# Mutating a helical minibinder against an F5/8 type C domain

The target was an F5/8 type C domain-containing protein, and the binder was a helical miniprotein of 89 residues.

Target sequence: MFRDQSQNLSVAASLVPAARTATANGTGIDLQGFRAATVIVSAGTITDGTHTPKVQESDDNSAWTDVDAADLTGLLVAIISASVQEVGYRGLKRYLRVVSTVSGATTGGVYSASVIRGQPLKSPK

Starting binder: SSAEAAARFREATLRLNSFFEALLEKLARQSPHGMSPEESRRYREEFERQFDYFEEKAPDPAHREEFRRFGEKMMRVLLRIMEMLEENQ

Here is the predicted structure of the unmutated complex.
Amino acid sequence: MFRDQSQNLSVAASLVPAARTATANGTGIDLQGFRAATVIVSAGTITDGTHTPKVQESDDNSAWTDVDAADLTGLLVAIISASVQEVGYRGLKRYLRVVSTVSGATTGGVYSASVIRGQPLKSPK
Amino acid sequence: SSAEAAARFREATLRLNSFFEALLEKLARQSPHGMSPEESRRYREEFERQFDYFEEKAPDPAHREEFRRFGEKMMRVLLRIMEMLEENQ
Repeated sequence: MFRDQSQNLSVAASLVPAARTATANGTGIDLQGFRAATVIVSAGTITDGTHTPKVQESDDNSAWTDVDAADLTGLLVAIISASVQEVGYRGLKRYLRVVSTVSGATTGGVYSASVIRGQPLKSPK
Repeated sequence: SSAEAAARFREATLRLNSFFEALLEKLARQSPHGMSPEESRRYREEFERQFDYFEEKAPDPAHREEFRRFGEKMMRVLLRIMEMLEENQ
């Protein structure tokens, strides 16, 4: 008997892997057709600067507001080298993006922010 | 040069980051099929070998440790996805 997996997982980058020295607004990721989303912020080397990620939501992929902490399952903090951060989204807006606010960077840091659309990732117990 | 070595290392961590995205996409493509315990073990072993490859490219102990830490955190995410796919069998 096949299990019903009516909602497949799909991955799209809001911030593609890149070295960054300046604030970057990620690509809006359309959640239509998916029941949940998980944001993964993944970083290689952070040489300098403070790189602060946040999740924003939108109904139209144009007007963006910060996702309220009550609508995230976790907390994104300033990015450090060799780190992976994760938050689940429980809000109701159609689009998500990740914004990295950067200050004090000369060489910057290497990181990405991806949105996994589909079933929420389960925490290990 | 020292600057060139640092730039090459940063580029390597960029490639590891991109590789992580490719692994996420691979598991997303597997998701409609679920995952048996045997498939899960094979993916884990394959992913561990690939992360070991990146670690081996590091030029010194500090950079090798950075790759190892990065790979371990990435693997924890990948394992949770595989566990989810296994439970949905």

The site was a face of strands and adjoining loops, rich in small side chains. Binder helix 1 ran from target T45 and T107, past P17 and S42, to V11 and L9. Helix 3 lay alongside it, reaching from target G44 and A82 to E86 and K122.

Every structure and binding effect described here was predicted by computation, not measured. Each mutant was compared with the parent, the best design up to that point.

## E66D

E66, in helix 3, only grazed target S81 and A82. Shortening it to aspartate was predicted to weaken binding greatly. D66 brushed A82 alone, and binder F20 lost its packing on target I40. Aspartate's poorer helix propensity may have contributed, but these small contact changes did not explain so large an effect.

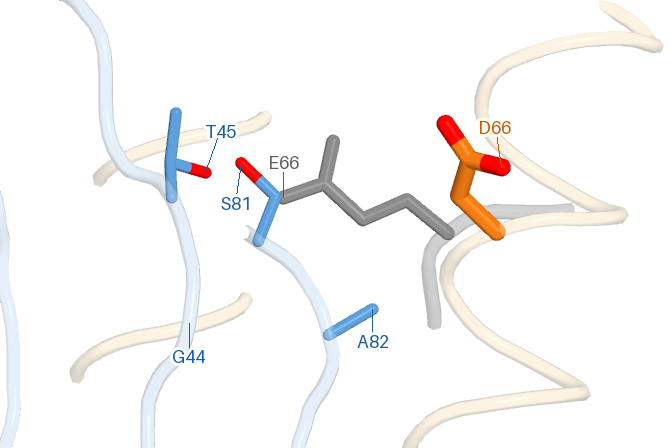
E66D near target G44, T45, S81 and A82, with the old side chain gray, the new one orange and target residues blue. In every panel, a dashed line is a polar contact in that particular model; the text counts only contacts that most of the models share.

## M74F

M74, also in helix 3, lightly touched target S42 and V84. The phenylalanine mutant came out far behind in the prediction. The ring only skimmed V84, while binder N17 stopped packing on S42 and binder F70 on V84. A rigid ring may have crowded neighbors that flexible methionine accommodated.

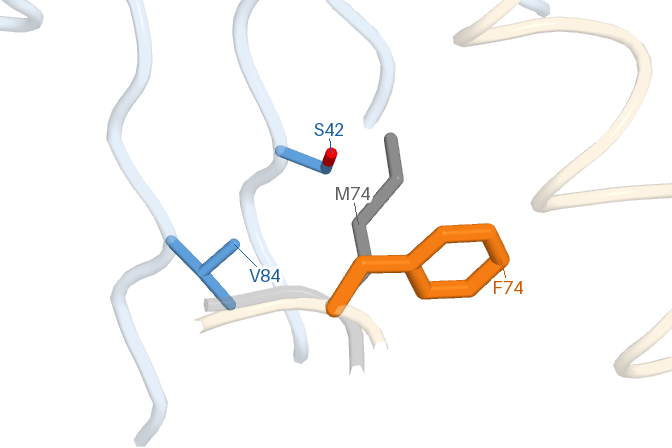
M74F beside target S42 and V84.

## T13S and L14F

In helix 1, T13 rested on target G44, and L14 on target P17, A18 and V110. With both mutated, predicted binding was reduced. S13 kept G44 and hydrogen-bonded to target T45, while F14 kept P17 and V110 but lost A18. The ring may have fitted this patch less well, though neither mutation was tested alone.

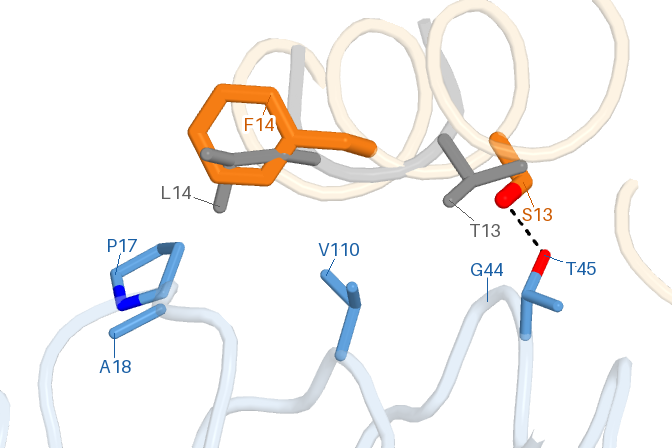
T13S and L14F with target P17, A18, G44, T45 and V110.

## L14T

L14, on the nonpolar patch of target P17, A18 and V110, was next mutated alone. Threonine was computed to be highly unfavorable. The mutant had no reliable placement on the target. Shorter and more polar than leucine, threonine probably could not cover the patch.

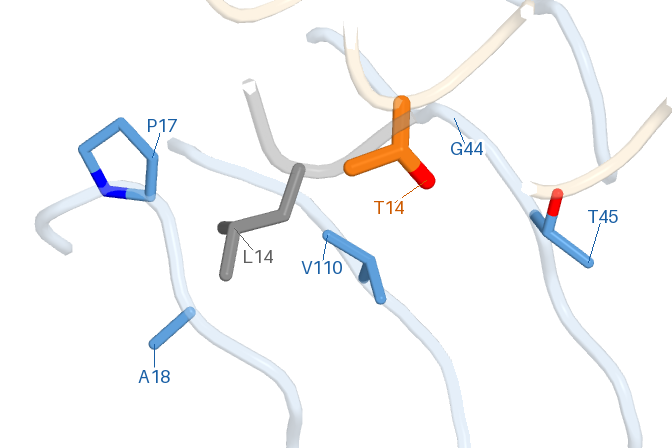
L14T near target P17, A18 and V110.

## E66Y

Tyrosine replaced E66 and its faint contacts with target S81 and A82. This mutant was predicted to bind much more weakly. Y66 packed on both and hydrogen-bonded to S81 and the target G44 backbone, but binder R10, N17 and F20 lost packing on target T45, S42 and I40, respectively. The local gain apparently came at the expense of helix 1.

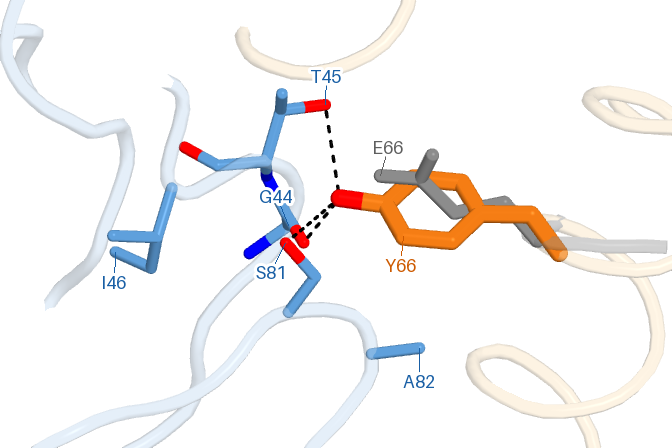
E66Y with target G44, T45, S81 and A82.

## E87L

E87, near the end of helix 3, formed a salt bridge with target K122. Predicted binding fell sharply with leucine. L87 made no lasting target contact, and although binder L85 gained target L9, binder N17 lost its hydrogen bond to the target S42 backbone. Removing the lysine's charge partner was the likely cost.

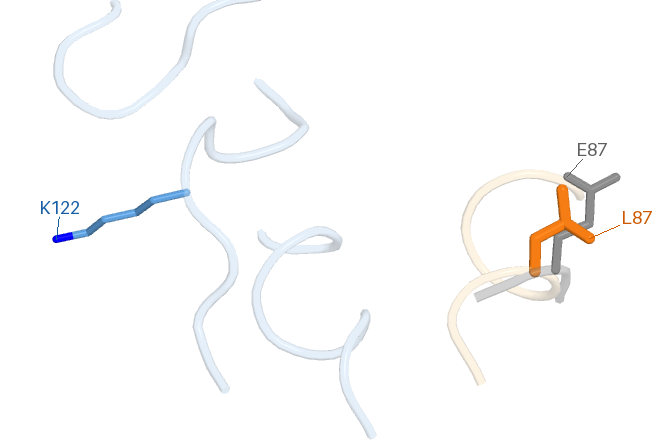
E87L opposite target K122.

## M74N

M74, at the fringe of target S42 and V84, became asparagine. The mutation was computed to be strongly unfavorable. N74 hydrogen-bonded to S42, yet binder R10, N17 and F20 all lost packing contacts. Together with M74F, this suggested that a flexible, nonpolar side chain here supported the surrounding interface.

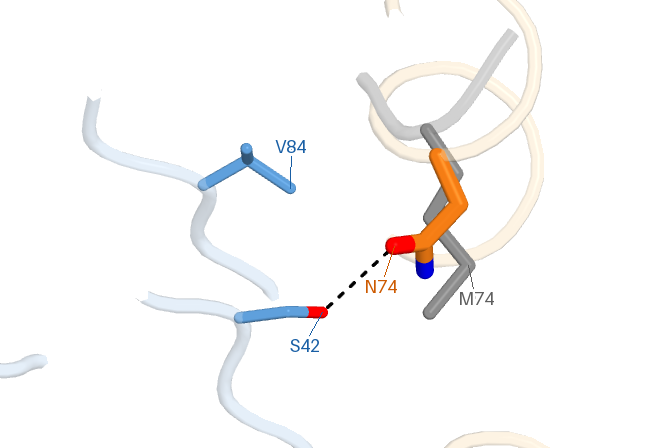
M74N beside target S42 and V84.

## N17P

N17, in helix 1, packed on target S42 and hydrogen-bonded to its side chain, its backbone and target S112. Proline was predicted to weaken binding severely. It packed on target P17, A43, G44, V110 and Y111, but made none of those bonds. Proline has no polar side chain to offer the serines and probably also distorted the helix.

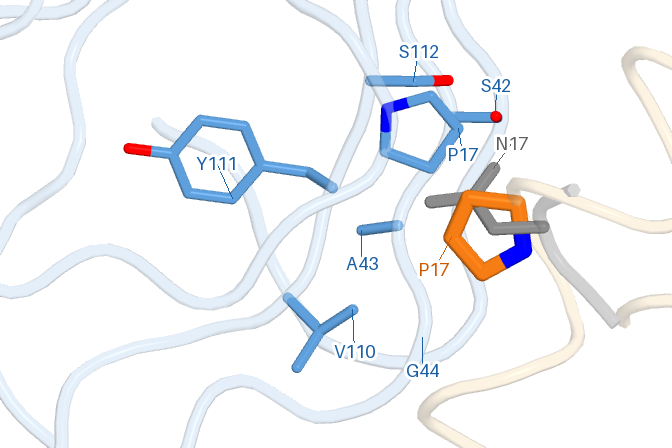
N17P among target P17, S42, A43, G44, V110, Y111 and S112.

## P32H and F70L

P32, in helix 1, packed on target N8, while F70, in helix 3, covered target A43, G44, A82 and V84. The double mutant came out well behind in the prediction. H32 merely brushed target Q7 and N8, and L70 retained only A82. Losing the ring's broad coverage was a plausible cause, though it was not isolated.

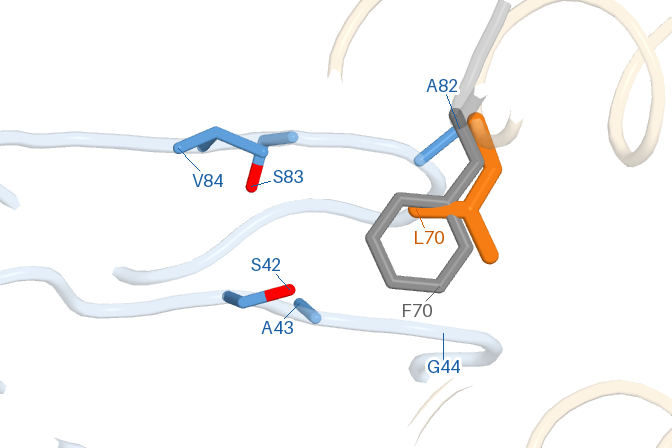
F70L with target A43, G44, A82 and V84.

## E21V

E21, in helix 1, packed on target P17 and S112 and hydrogen-bonded to target S114. With valine, predicted binding was improved. V21 kept only the contact with P17. A small nonpolar group may have suited the proline ring better than a carboxylate, which is costly to shield from water. This mutant became the parent.

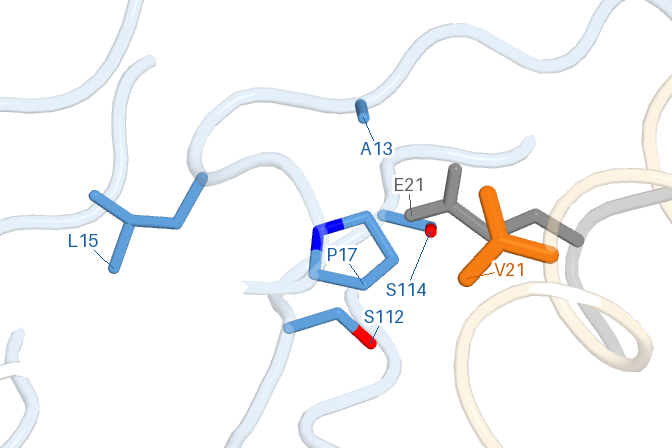
E21V near target P17, S112 and S114.

## N17D and F70W

N17 hydrogen-bonded to target S42 and S112, and F70 lay over target A43, G44, A82 and V84. Together, the mutations were predicted to strengthen binding. D17 bonded to both serines and the S112 backbone, and packed on target P17 and S42. W70 packed on target A43, G44, A82 and S83, with hydrogen bonds to S42 and the A43 and S83 backbones. Binder V77 also gained target I40.

A carboxylate suits serine hydroxyls, and an indole offers a broad face plus a hydrogen-bond donor, so either mutation could have helped. Both were carried forward with V21 as the new parent.

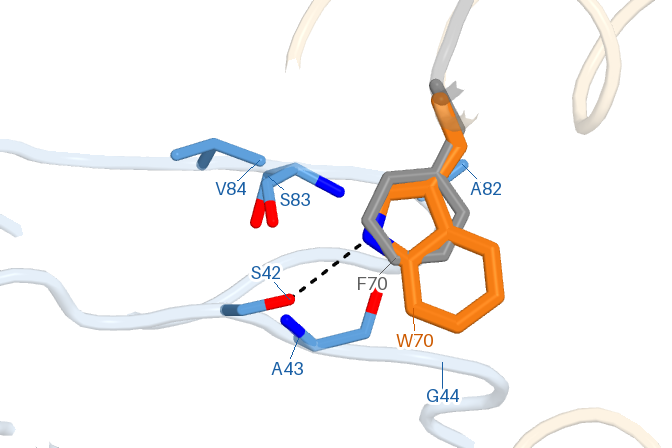
F70W with target S42, A43, G44, A82, S83 and V84.

## K73E and N88L

In helix 3, K73 packed on target V84 and hydrogen-bonded to the target A82 backbone, while N88 grazed target Q7. Predicted binding was essentially unchanged. E73 still packed on V84 and bonded to its backbone instead, and L88 packed on Q7. These positions seemed tolerant, unless opposing effects canceled. The parent was retained.

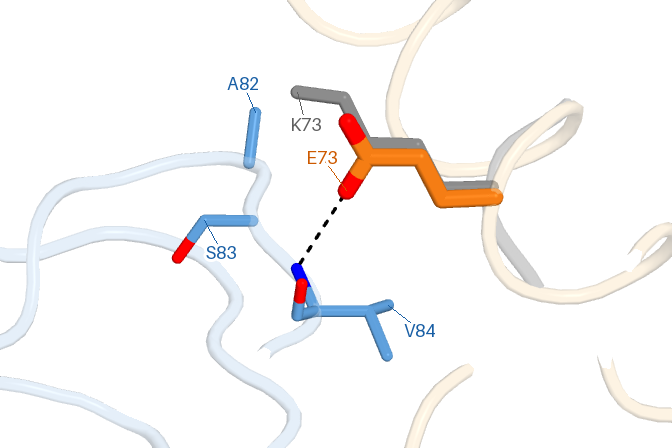
K73E beside target A82, S83 and V84.

## F20Q and E25P

In helix 1, F20 packed on target I40 and S42, and E25 on target V11. The pair was computed to be very unfavorable. No dependable binding position emerged. Glutamine removed a nonpolar ring and proline probably disrupted the helix, so either could have been responsible.

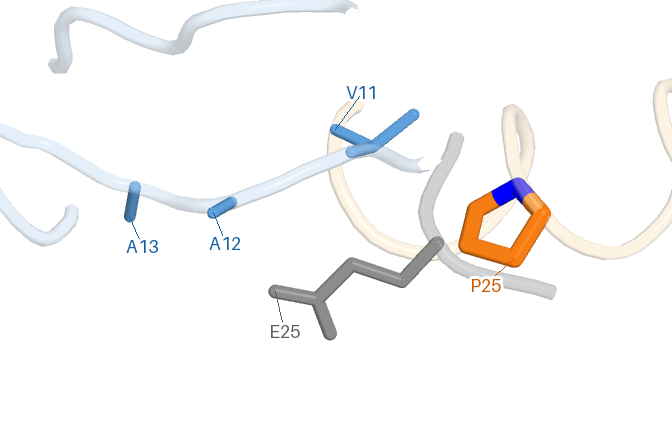
E25P near target V11, A12 and A13.

## F20I and E87M

F20 sat against target I40 and S42, and E87 paired with target K122. The mutant was predicted to bind far more weakly. I20 had no persistent target contact, and M87 scarcely reached the lysine. Isoleucine probably lacked the ring's reach, and the lost salt bridge echoed E87L, but their shares could not be separated.

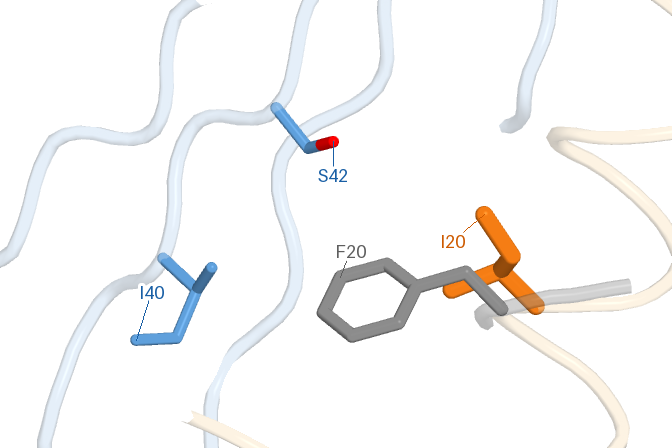
F20I facing target I40 and S42.

## E25G and W70D

E25 lay on target V11, and W70 spanned target S42 to G44, A82 and S83. Predicted binding was greatly reduced. G25 hardly touched V11, D70 packed only on A82, and binder E66 and F67 lost packing nearby. As with leucine at 70, a smaller side chain left the patch uncovered, although glycine may also have loosened helix 1.

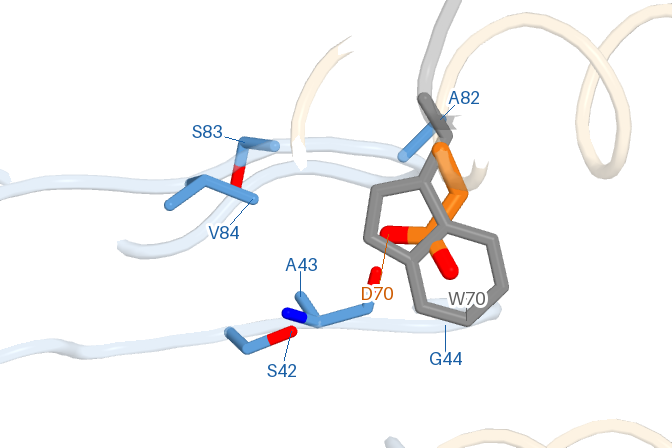
W70D with target S42, A43, G44, A82 and S83.

## L24D

L24, in helix 1, packed against target V11. Aspartate came out far behind in the prediction. The mutant could not be placed on the target with confidence, probably because a charge had replaced the nonpolar partner of the valine.

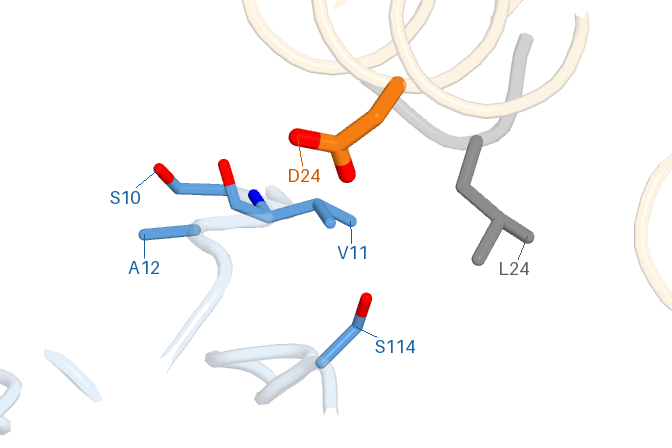
L24D, laid onto the parent's pose, near target S10, V11, A12 and S114.

## F67Q and L85M

In helix 3, F67 packed on target G44 and A82, and L85 brushed target L9. These mutations were predicted to weaken binding. Neither new residue held a target contact, and binder R10 and T13 lost contacts with target T45. F67 may have braced that end of the interface, though L85M could have contributed.

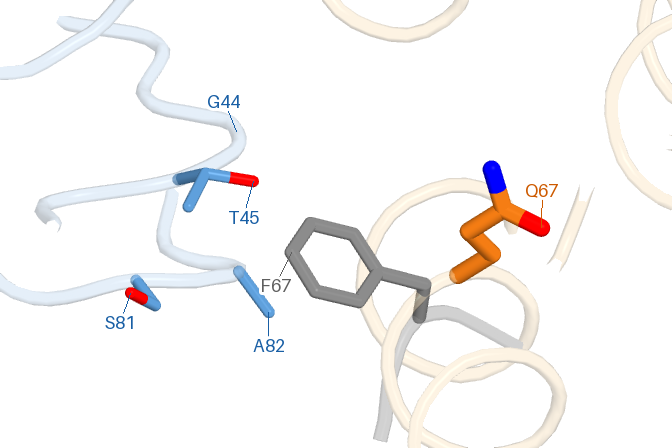
F67Q near target G44, T45, S81 and A82.

## P32Q and F54L

P32 lightly touched target F2 and N8, while F54, in helix 2, made no regular target contact. The mutant came out about level in the prediction. Q32 grazed N8 and L54 stayed off the target, consistent with minor roles at the interface. Neither was carried forward.

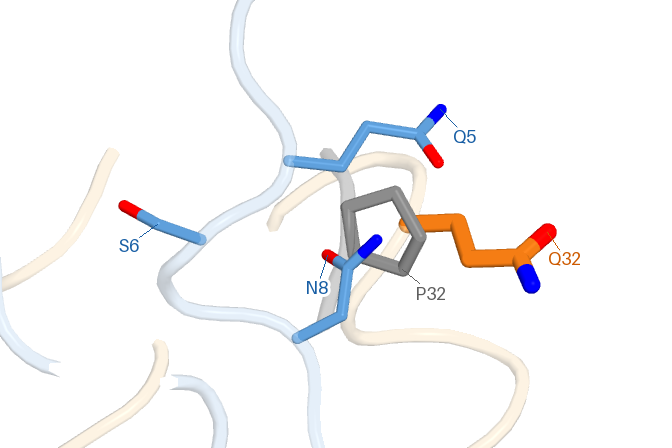
P32Q near target Q5, S6 and N8.

## V77I

V77, in helix 3, packed on target I40. Isoleucine left predicted binding about the same. I77 skimmed target I40, V84, E86 and L121, while binder F20 lost I40 and binder M84 gained target Q119. The extra carbon seemed only to redistribute contacts, and valine was kept.

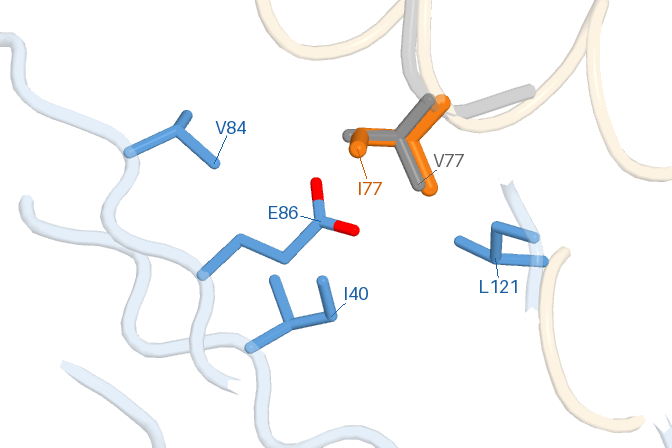
V77I among target I40, V84, E86 and L121.

## The final design

The best design carried N17D, E21V and F70W. It was predicted to bind far more tightly than the starting binder, with a confidently modelled interface.

Final binder: SSAEAAARFREATLRLDSFFVALLEKLARQSPHGMSPEESRRYREEFERQFDYFEEKAPDPAHREEFRRWGEKMMRVLLRIMEMLEENQ

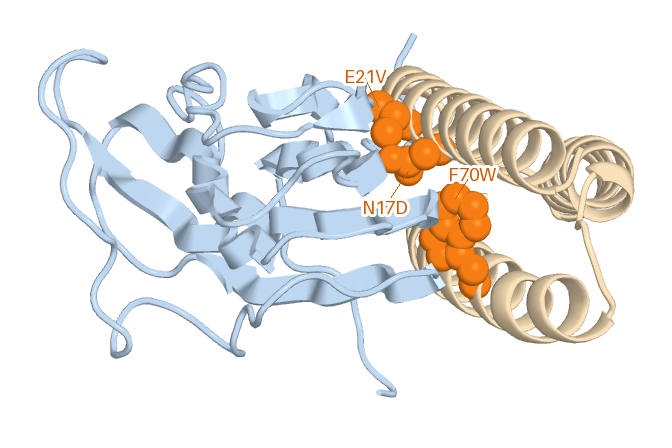
The final complex, with the target pale blue, the binder pale orange and side chains that differ from the start as orange spheres.

## What this target wants from a binder

Along helix 1, the predictions favored nonpolar side chains on nonpolar patches: leucine at 14 on target P17, A18 and V110, valine at 21 on target P17, and leucine at 24 on target V11. Phenylalanine at 20, on target I40, also appeared important, though it was only mutated in pairs. Position 17 called for a short hydrogen-bonding side chain between target S42 and S112.

Along helix 3, they favored a large aromatic at 70 over the small residues around target G44 and A82, probably supported by F67. Tryptophan at 70 with aspartate at 17 was the best combination tried. Glutamate at 87 suited target K122, and E66 and M74 were best left alone despite their light contacts. Binder positions 32, 54, 73, 77 and 88 appeared more forgiving.

The predictions argued against proline or glycine within helix 1, polar replacements for its nonpolar contacts, and removing the charge at 87. A new hydrogen bond was no guarantee of better predicted binding, especially when neighboring residues lost their packing.